Biochemist: How does a nanobody grip a protein surface where greasy helical side chains lie among lysines, an arginine and loop backbone?

Structural biologist: It has to cover the nonpolar parts while leaving polar groups a partner or access to water. That is the problem posed by this site on HPr, a phosphocarrier protein from Bacillaceae. All structures and outcomes here are computed predictions of the interface, not measurements.

Biochemist: The target sequence is: MIKKQFIVNKETGFARPAILLVSLAHPFASDIFLECRGKRINLKHSPKSIMDIMDLEIKPGTEIYLKAIGADEVQAIEMIKDSLIKNDYVQ

The starting nanobody is: QVQLVESGGGLVQPGGSLRLSCAASGSIADFDLMGWYRQAPGKQRELVAHINSYGFTRYADSVKGRFTISRDNAKNTVYLQMNSLKPEDTAVYYCNEIVFIVDPDDPNSLTYYDSWGQGTQVTVSS

Folding the sequences together gives this model.
Amino acid sequence: MIKKQFIVNKETGFARPAILLVSLAHPFASDIFLECRGKRINLKHSPKSIMDIMDLEIKPGTEIYLKAIGADEVQAIEMIKDSLIKNDYVQ
Amino acid sequence: QVQLVESGGGLVQPGGSLRLSCAASGSIADFDLMGWYRQAPGKQRELVAHINSYGFTRYADSVKGRFTISRDNAKNTVYLQMNSLKPEDTAVYYCNEIVFIVDPDDPNSLTYYDSWGQGTQVTVSS
């Protein structure tokens, strides 16, 4: 199990980040979760996953956590981290 | 709106192959997810395979290694190559597209809609 904290950076809203997170989670064998404010969302249950993330109403400065459990957990978190940073979605 | 047209179903012997195709009329979307579900008589519709607009795929465990989903963006078409077919694969196969649109005036708001084809019968029997 690996878990990583992020601070949400952008004023542009969280719809596109939610889409990105769920899209990137697809190919990994690990279970991958977004955790925020004590809620945990499985990222592999599109479209439900995207809508559940939107219901969190995540804003700039919000702490979020990505958690992965499985054989490829490190690769999953690193890919998601790199994509979030590349798109300037997190600090 | 989006129309989905499936083709390629039919009757095949166990161990045989079929290729399903699903052509979409296209739409403006921030993200789409296309794929195949199936429904056997007396059973609930179940996911077979998805492919998203980034090219990432996911398969039901029962079809992994036997089925391959692929996408031709120029034709706006997805394909399901079904190899090593078993009688348990007998079902009506439905194409599905889920489209997400981010509100251009509110990046915290998105809508989605979900479109289904009419279905194509796949029968695996000797």
């Amino acid at each position: 199990m690996i878990k990583k904290q992020f601070i949400v950076n952008k004023e542009t809203g969280f719809a596109r980040p939610a889409i990105l997170l769920v899209s990137l989670a697809h190919p990994f064998a690990s279970d991958i979760f977004l955790e925020c404010r004590g809620k945990r969302i499985n990222l592999k249950h599109s479209p439900k996953s995207i809508m559940d993330i939107m219901d969190l109403e995540i804003k700039p400065g919000t702490e979020i956590y990505l958690k992965a459990i499985g054989a490829d957990e490190v690769q999953a978190i690193e890919m998601i981290k790199d994509s979030l940073i590349k798109n300037d979605y997190v600090q | 709106q989006v129309q989905l047209v499936e083709s390629g179903g039919g009757l095949v012997q166990p161990g045989g192959s079929l290729r399903l195709s699903c052509a979409a009329s296209g739409s403006i979307a921030d993200f789409d997810l296309m794929g195949w579900y199936r429904q056997a008589p007396g059973k609930q519709r179940e996911l077979v395979a998805h492919i998203n607009s980034y090219g990432f795929t996911r398969y039901a465990d029962s079809v992994k290694g036997r089925f391959t989903i692929s996408r031709d963006n120029a034709k706006n078409t997805v394909y399901l190559q079904m190899n090593s077919l078993k009688p348990e694969d007998t079902a009506v196969y439905y194409c599905n597209e889920i489209v997400f649109i981010v509100d251009p005036d509110d990046p915290n708001s998105l809508t989605y809609y979900d479109s289904w084809g009419q279905g194509t019968q796949v029968t695996v029997s000797s």

Numbering runs sequentially along each chain, without an antibody scheme. What do L110T and Y112R do in CDR3?

Structural biologist: That variant ranks far worse. Binder Leu110 normally nestles among the target's Ala15, Ile19, Ile50, Met51 and Met54, while Tyr112 covers Pro47 and Met51. No reliable pose emerges, plausibly because polar side chains suit this greasy patch poorly.

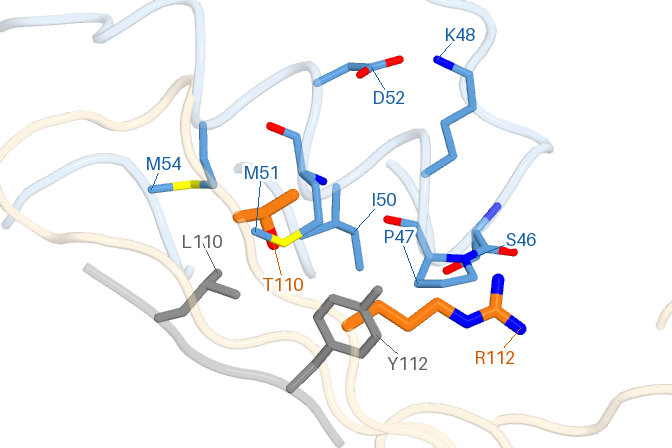
L110T and Y112R overlaid on the earlier pose near target Pro47, Ile50, Met51 and Met54, with old side chains gray, new ones orange and target residues blue. Only one of the repeated predictions is pictured each time, with dashes for its possible hydrogen bonds; the text follows the consensus of the predictions, so the two can differ.

Biochemist: And N108Q, in the same loop?

Structural biologist: Predicted affinity is much lower. Binder Asn108 touches target Gly13 and hydrogen-bonds to the backbone of Phe14. Glutamine may carry its amide too far, though the complex is too uncertain to tell.

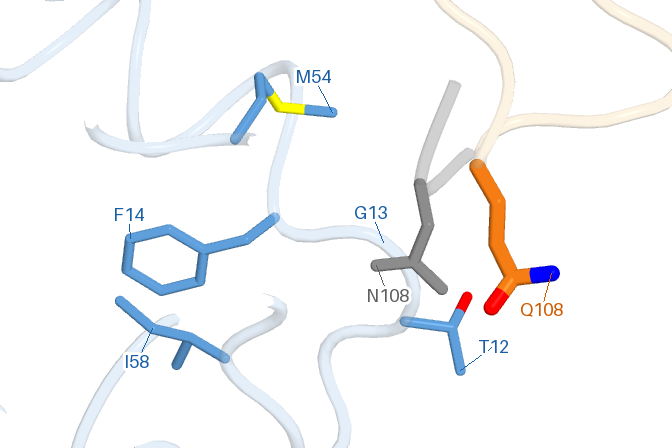
N108Q beside target Gly13 and Phe14.

Biochemist: What about R58S in CDR2?

Structural biologist: It is expected to reduce affinity sharply, and leaves no dependable pose. Binder Arg58 lies along target His26 and Lys44, hydrogen-bonding to the lysine's backbone. Serine is probably too short for either job.

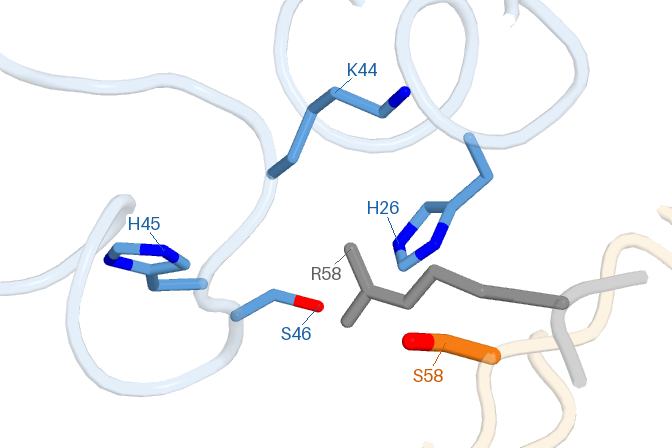
R58S near target His26 and Lys44.

Biochemist: Suppose D30W in CDR1 accompanies T57L in CDR2.

Structural biologist: The pair ranks worse. Binder Asp30's salt bridge to target Arg16 becomes a tryptophan contact without charge pairing. Position 57 only grazes target His26 and Pro27 either way, but neighbouring Arg58 loses its packing against target Lys44. Either change could matter.

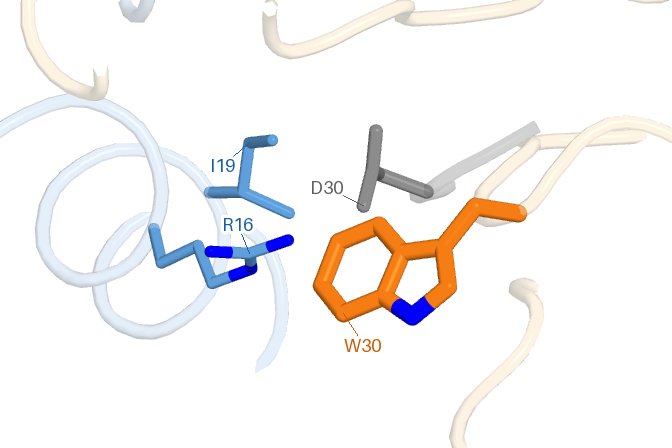
D30W beside target Arg16 and Ile19.

Biochemist: How do N108V and Y112F fare?

Structural biologist: Binding is much less likely, by the model, and the placement is uncertain. Valine has no amide for target Phe14's backbone, while phenylalanine keeps the ring that covers target Pro47 and Met51. I suspect the valine, but the two aren't separated.

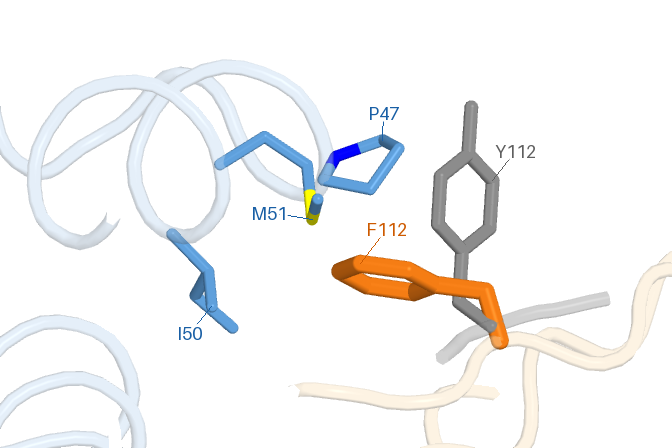
Y112F overlaid on the earlier pose near target Pro47 and Met51.

Biochemist: And F31V with F100K?

Structural biologist: This is expected to be a far weaker binder, with no trustworthy pose. Binder Phe31 in CDR1 rests on target Ile19 and Ser23, and Phe100 in CDR3 on Pro47 and Ile50. Shrinking one and putting a charge at the other probably spoils that nonpolar cover.

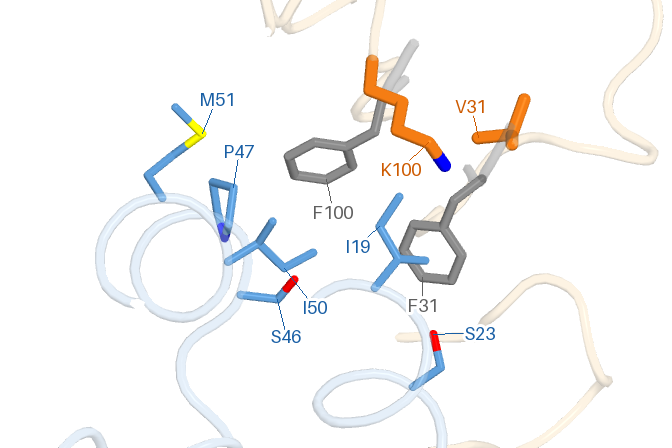
F31V and F100K overlaid on the earlier pose near target Ile19, Ser23, Pro47 and Ile50.

Biochemist: What does N108D do?

Structural biologist: Predicted affinity is lower, and the pose is unresolved. Aspartate matches asparagine's size but is charged and cannot donate a hydrogen bond. Taken with glutamine, it suggests that target Phe14's backbone favors both the amide and its particular reach.

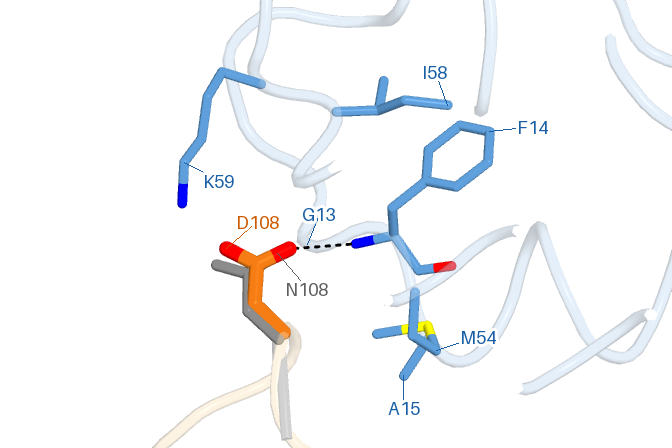
N108D near target Gly13 and Phe14.

Biochemist: Take D30G with F56V.

Structural biologist: They rank far worse, without a credible complex. Glycine cannot pair with target Arg16, and valine offers less surface than binder Phe56, which spreads from CDR2 over target Leu24, Pro27 and Met79. Their shares of the loss are unknown.

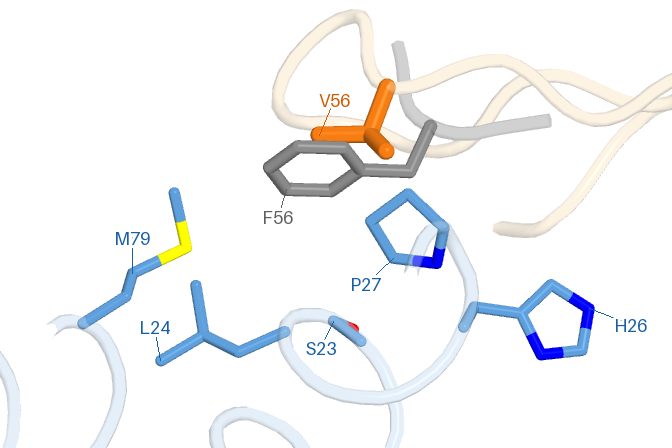
F56V near target Leu24, Pro27 and Met79.

Biochemist: What happens with R58D?

Structural biologist: It is much less likely to bind, by the model, and finds no convincing pose. An acid near target Lys44 sounds attractive, but the arginine bonds to that residue's backbone. Aspartate presumably lacks the reach and donor groups.

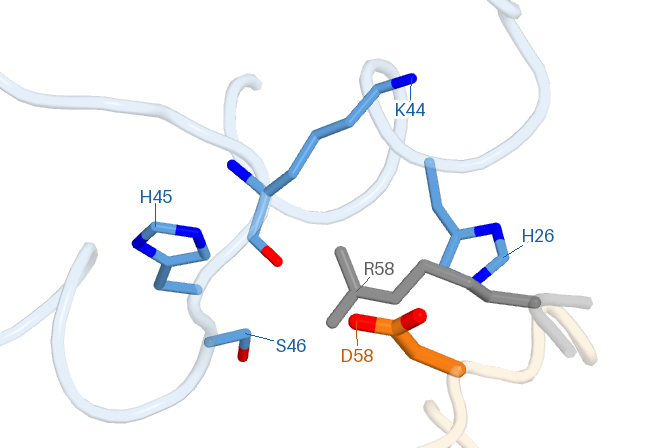
R58D near target His26 and Lys44.

Biochemist: And D30Y plus R58G?

Structural biologist: Expected affinity falls steeply, and the docking is uncertain. The binder gives up both the acid facing target Arg16 and the long side chain against His26 and Lys44. Given the serine and aspartate results, losing Arg58 could suffice.

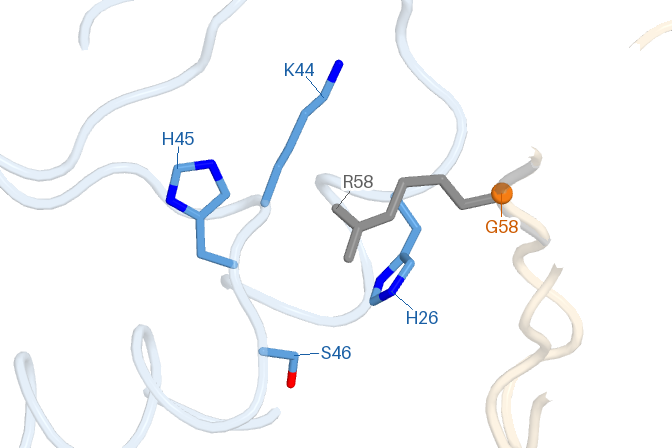
R58G overlaid on the earlier pose near target His26 and Lys44.

Biochemist: What of L33G in CDR1?

Structural biologist: It ranks far worse, with no well-defined complex. Binder Leu33 leans on target His26. Glycine removes that side chain and may also loosen the loop.

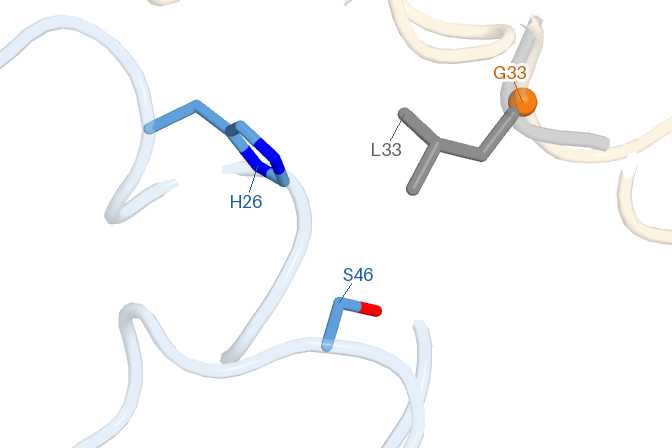
L33G overlaid on the earlier pose near target His26 and Ser46.

Biochemist: How about R58K with P107I?

Structural biologist: That is expected to be a weaker binder. Lysine still touches target His26 but loses Lys44. In CDR3, Pro107 meets target Thr12 and Gly13 and makes a backbone hydrogen bond with Ala15; isoleucine keeps only Gly13. Binder Leu110 and Tyr112 lose contacts too, so proline may help shape the loop.

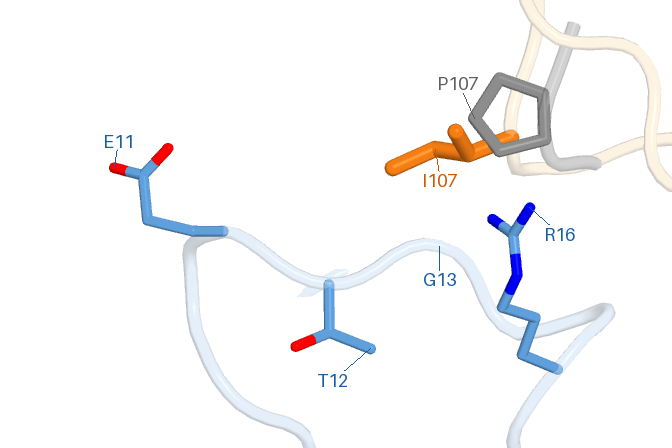
P107I near target Thr12 and Gly13.

Biochemist: And I98T in CDR3?

Structural biologist: Predicted affinity is far lower, and no pose is reliable. Binder Ile98 sits against target Pro47. Threonine is smaller and more polar, but that contact alone hardly explains so large a drop.

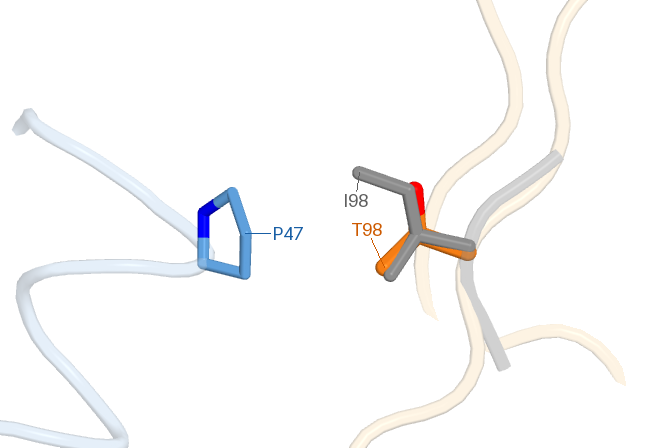
I98T overlaid on the earlier pose beside target Pro47.

Biochemist: What about L33F together with I98D?

Structural biologist: This ranks better and becomes the current lead. Where leucine meets only target His26, phenylalanine also reaches Ser23, Ser46 and Ile50. Binder Asp98 still touches target Pro47, so that contact doesn't require a hydrophobic residue. Binder Leu110 loses target Ile50, and Tyr112 loses Met51. The ring's wider coverage plausibly helps, though both replacements arrive together.

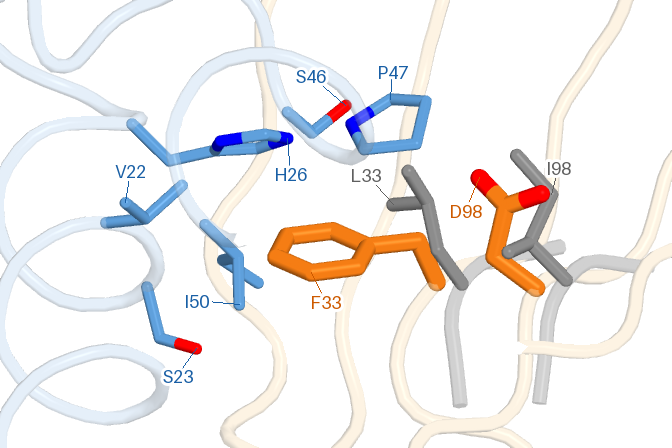
L33F and I98D near target Ser23, His26, Ser46, Pro47 and Ile50.

Biochemist: On that lead, what does D32N in CDR1 do?

Structural biologist: It is expected to enhance affinity, and is carried forward. Binder Asp32 only brushes target Ile19, and asparagine has no consistent target contact, although binder Tyr112 regains target Met51. Removing the charge may act indirectly; local contacts don't explain the gain.

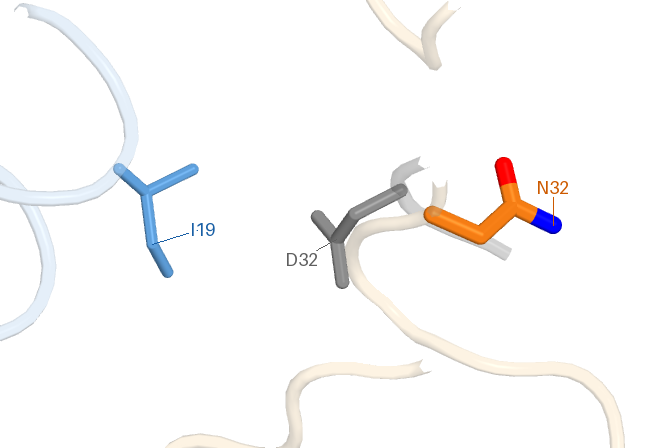
D32N near target Ile19.

Biochemist: And T57W with D98L?

Structural biologist: The variant ranks far worse than the current lead. Tryptophan scarcely meets target His26, while leucine keeps Pro47 and adds Lys48. Binder His50 gains a hydrogen bond to target His26, and Asp114 a salt bridge to Lys48. However, binder Asn52 loses its packing and backbone hydrogen bond with target Ser23, and Tyr54 loses Leu20. Disturbing CDR2 may outweigh the additions.

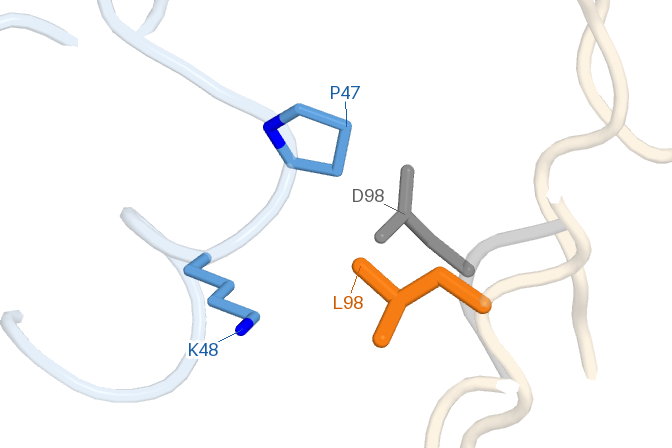
D98L near target Pro47 and Lys48.

Biochemist: What does F33I do?

Structural biologist: Predicted affinity is lower. In the current lead, binder Phe33 spans target Val22, Ser23, His26 and Pro47; isoleucine merely skims Ser46. Binder Phe31 and Phe56 gain contacts, but His50 loses target His26 and Asn52 loses Ser23. The ring may also position its neighbours.

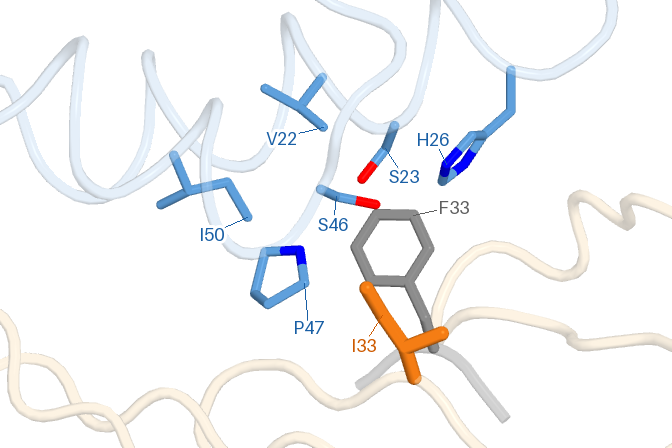
F33I near target Val22, Ser23, His26, Ser46 and Pro47.

Biochemist: How about Y54F and F56L in CDR2?

Structural biologist: Together they are expected to make a stronger binder, and they join the current lead. Position 54 still covers target Leu20 and Ser23, while leucine keeps Leu24 and Pro27 but gives up Met79. Shedding a hydroxyl may make burial easier, but the contacts show no clear cause and neither replacement is isolated.

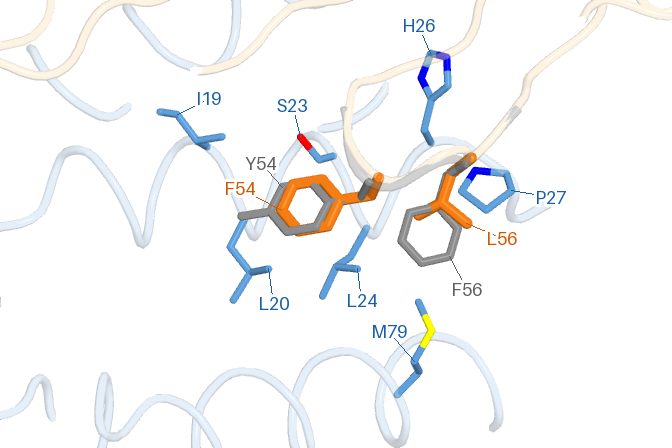
Y54F and F56L near target Leu20, Ser23, Leu24, Pro27 and Met79.

Biochemist: And F33L?

Structural biologist: It ranks far worse. Of the ring's target partners, leucine retains only His26. Binder Asp30 regains its salt bridge to target Arg16 and Phe31 adds contacts, but His50, Asn52 and Phe100 each lose packing. This single reversal supports a real contribution from Phe33 in the model.

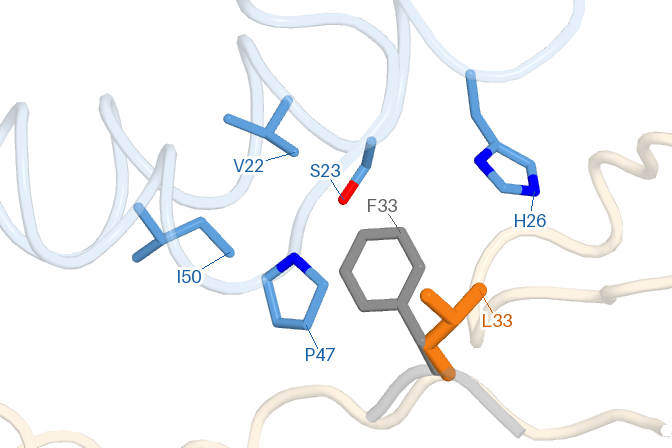
F33L near target Val22, Ser23, His26 and Pro47.

Biochemist: Which design comes out best overall?

Structural biologist: The one carrying D32N, L33F, Y54F, F56L and I98D. It ranks far better than the start, and its interface is predicted with confidence.

Its sequence is: QVQLVESGGGLVQPGGSLRLSCAASGSIADFNFMGWYRQAPGKQRELVAHINSFGLTRYADSVKGRFTISRDNAKNTVYLQMNSLKPEDTAVYYCNEDVFIVDPDDPNSLTYYDSWGQGTQVTVSS

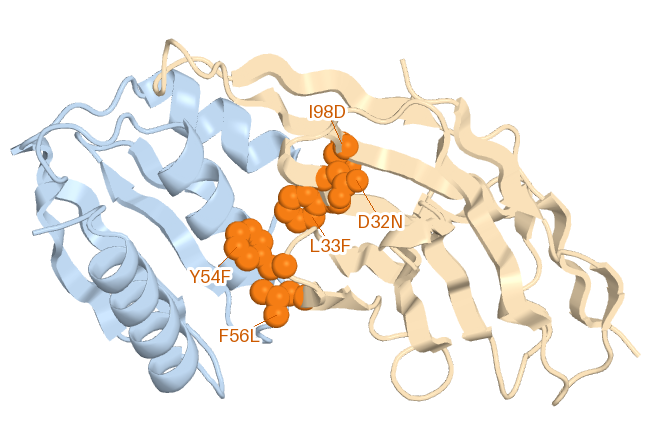
The final complex, with the target pale blue, the binder pale orange and side chains that differ from the start as orange spheres.

Biochemist: So what does this target want from a binder?

Structural biologist: The predictions favor nonpolar cover over the helices. Binder position 33 prefers phenylalanine to leucine or isoleucine, spanning target Val22, Ser23, His26 and Pro47. Binder Phe31, Phe54 and Leu56 cover the stretch from target Ile19 to Pro27, while Phe100, Leu110 and Tyr112 gather around target Met51, although these positions are varied only in pairs.

They also favor well-placed hydrogen bonds to the target's backbone: binder Arg58 to Lys44, despite the like charges, Asn108 to Phe14, Asn52 to Ser23, and Pro107's main chain to Phe14 and Ala15. Asparagine is preferred to aspartate at binder position 32, and aspartate is accommodated at 98.

By these predictions, avoid shortening binder Arg58, altering Asn108, shrinking Phe33 or putting charges at 100 and 112. An extra salt bridge is no guarantee of higher predicted affinity when the surrounding packing is lost.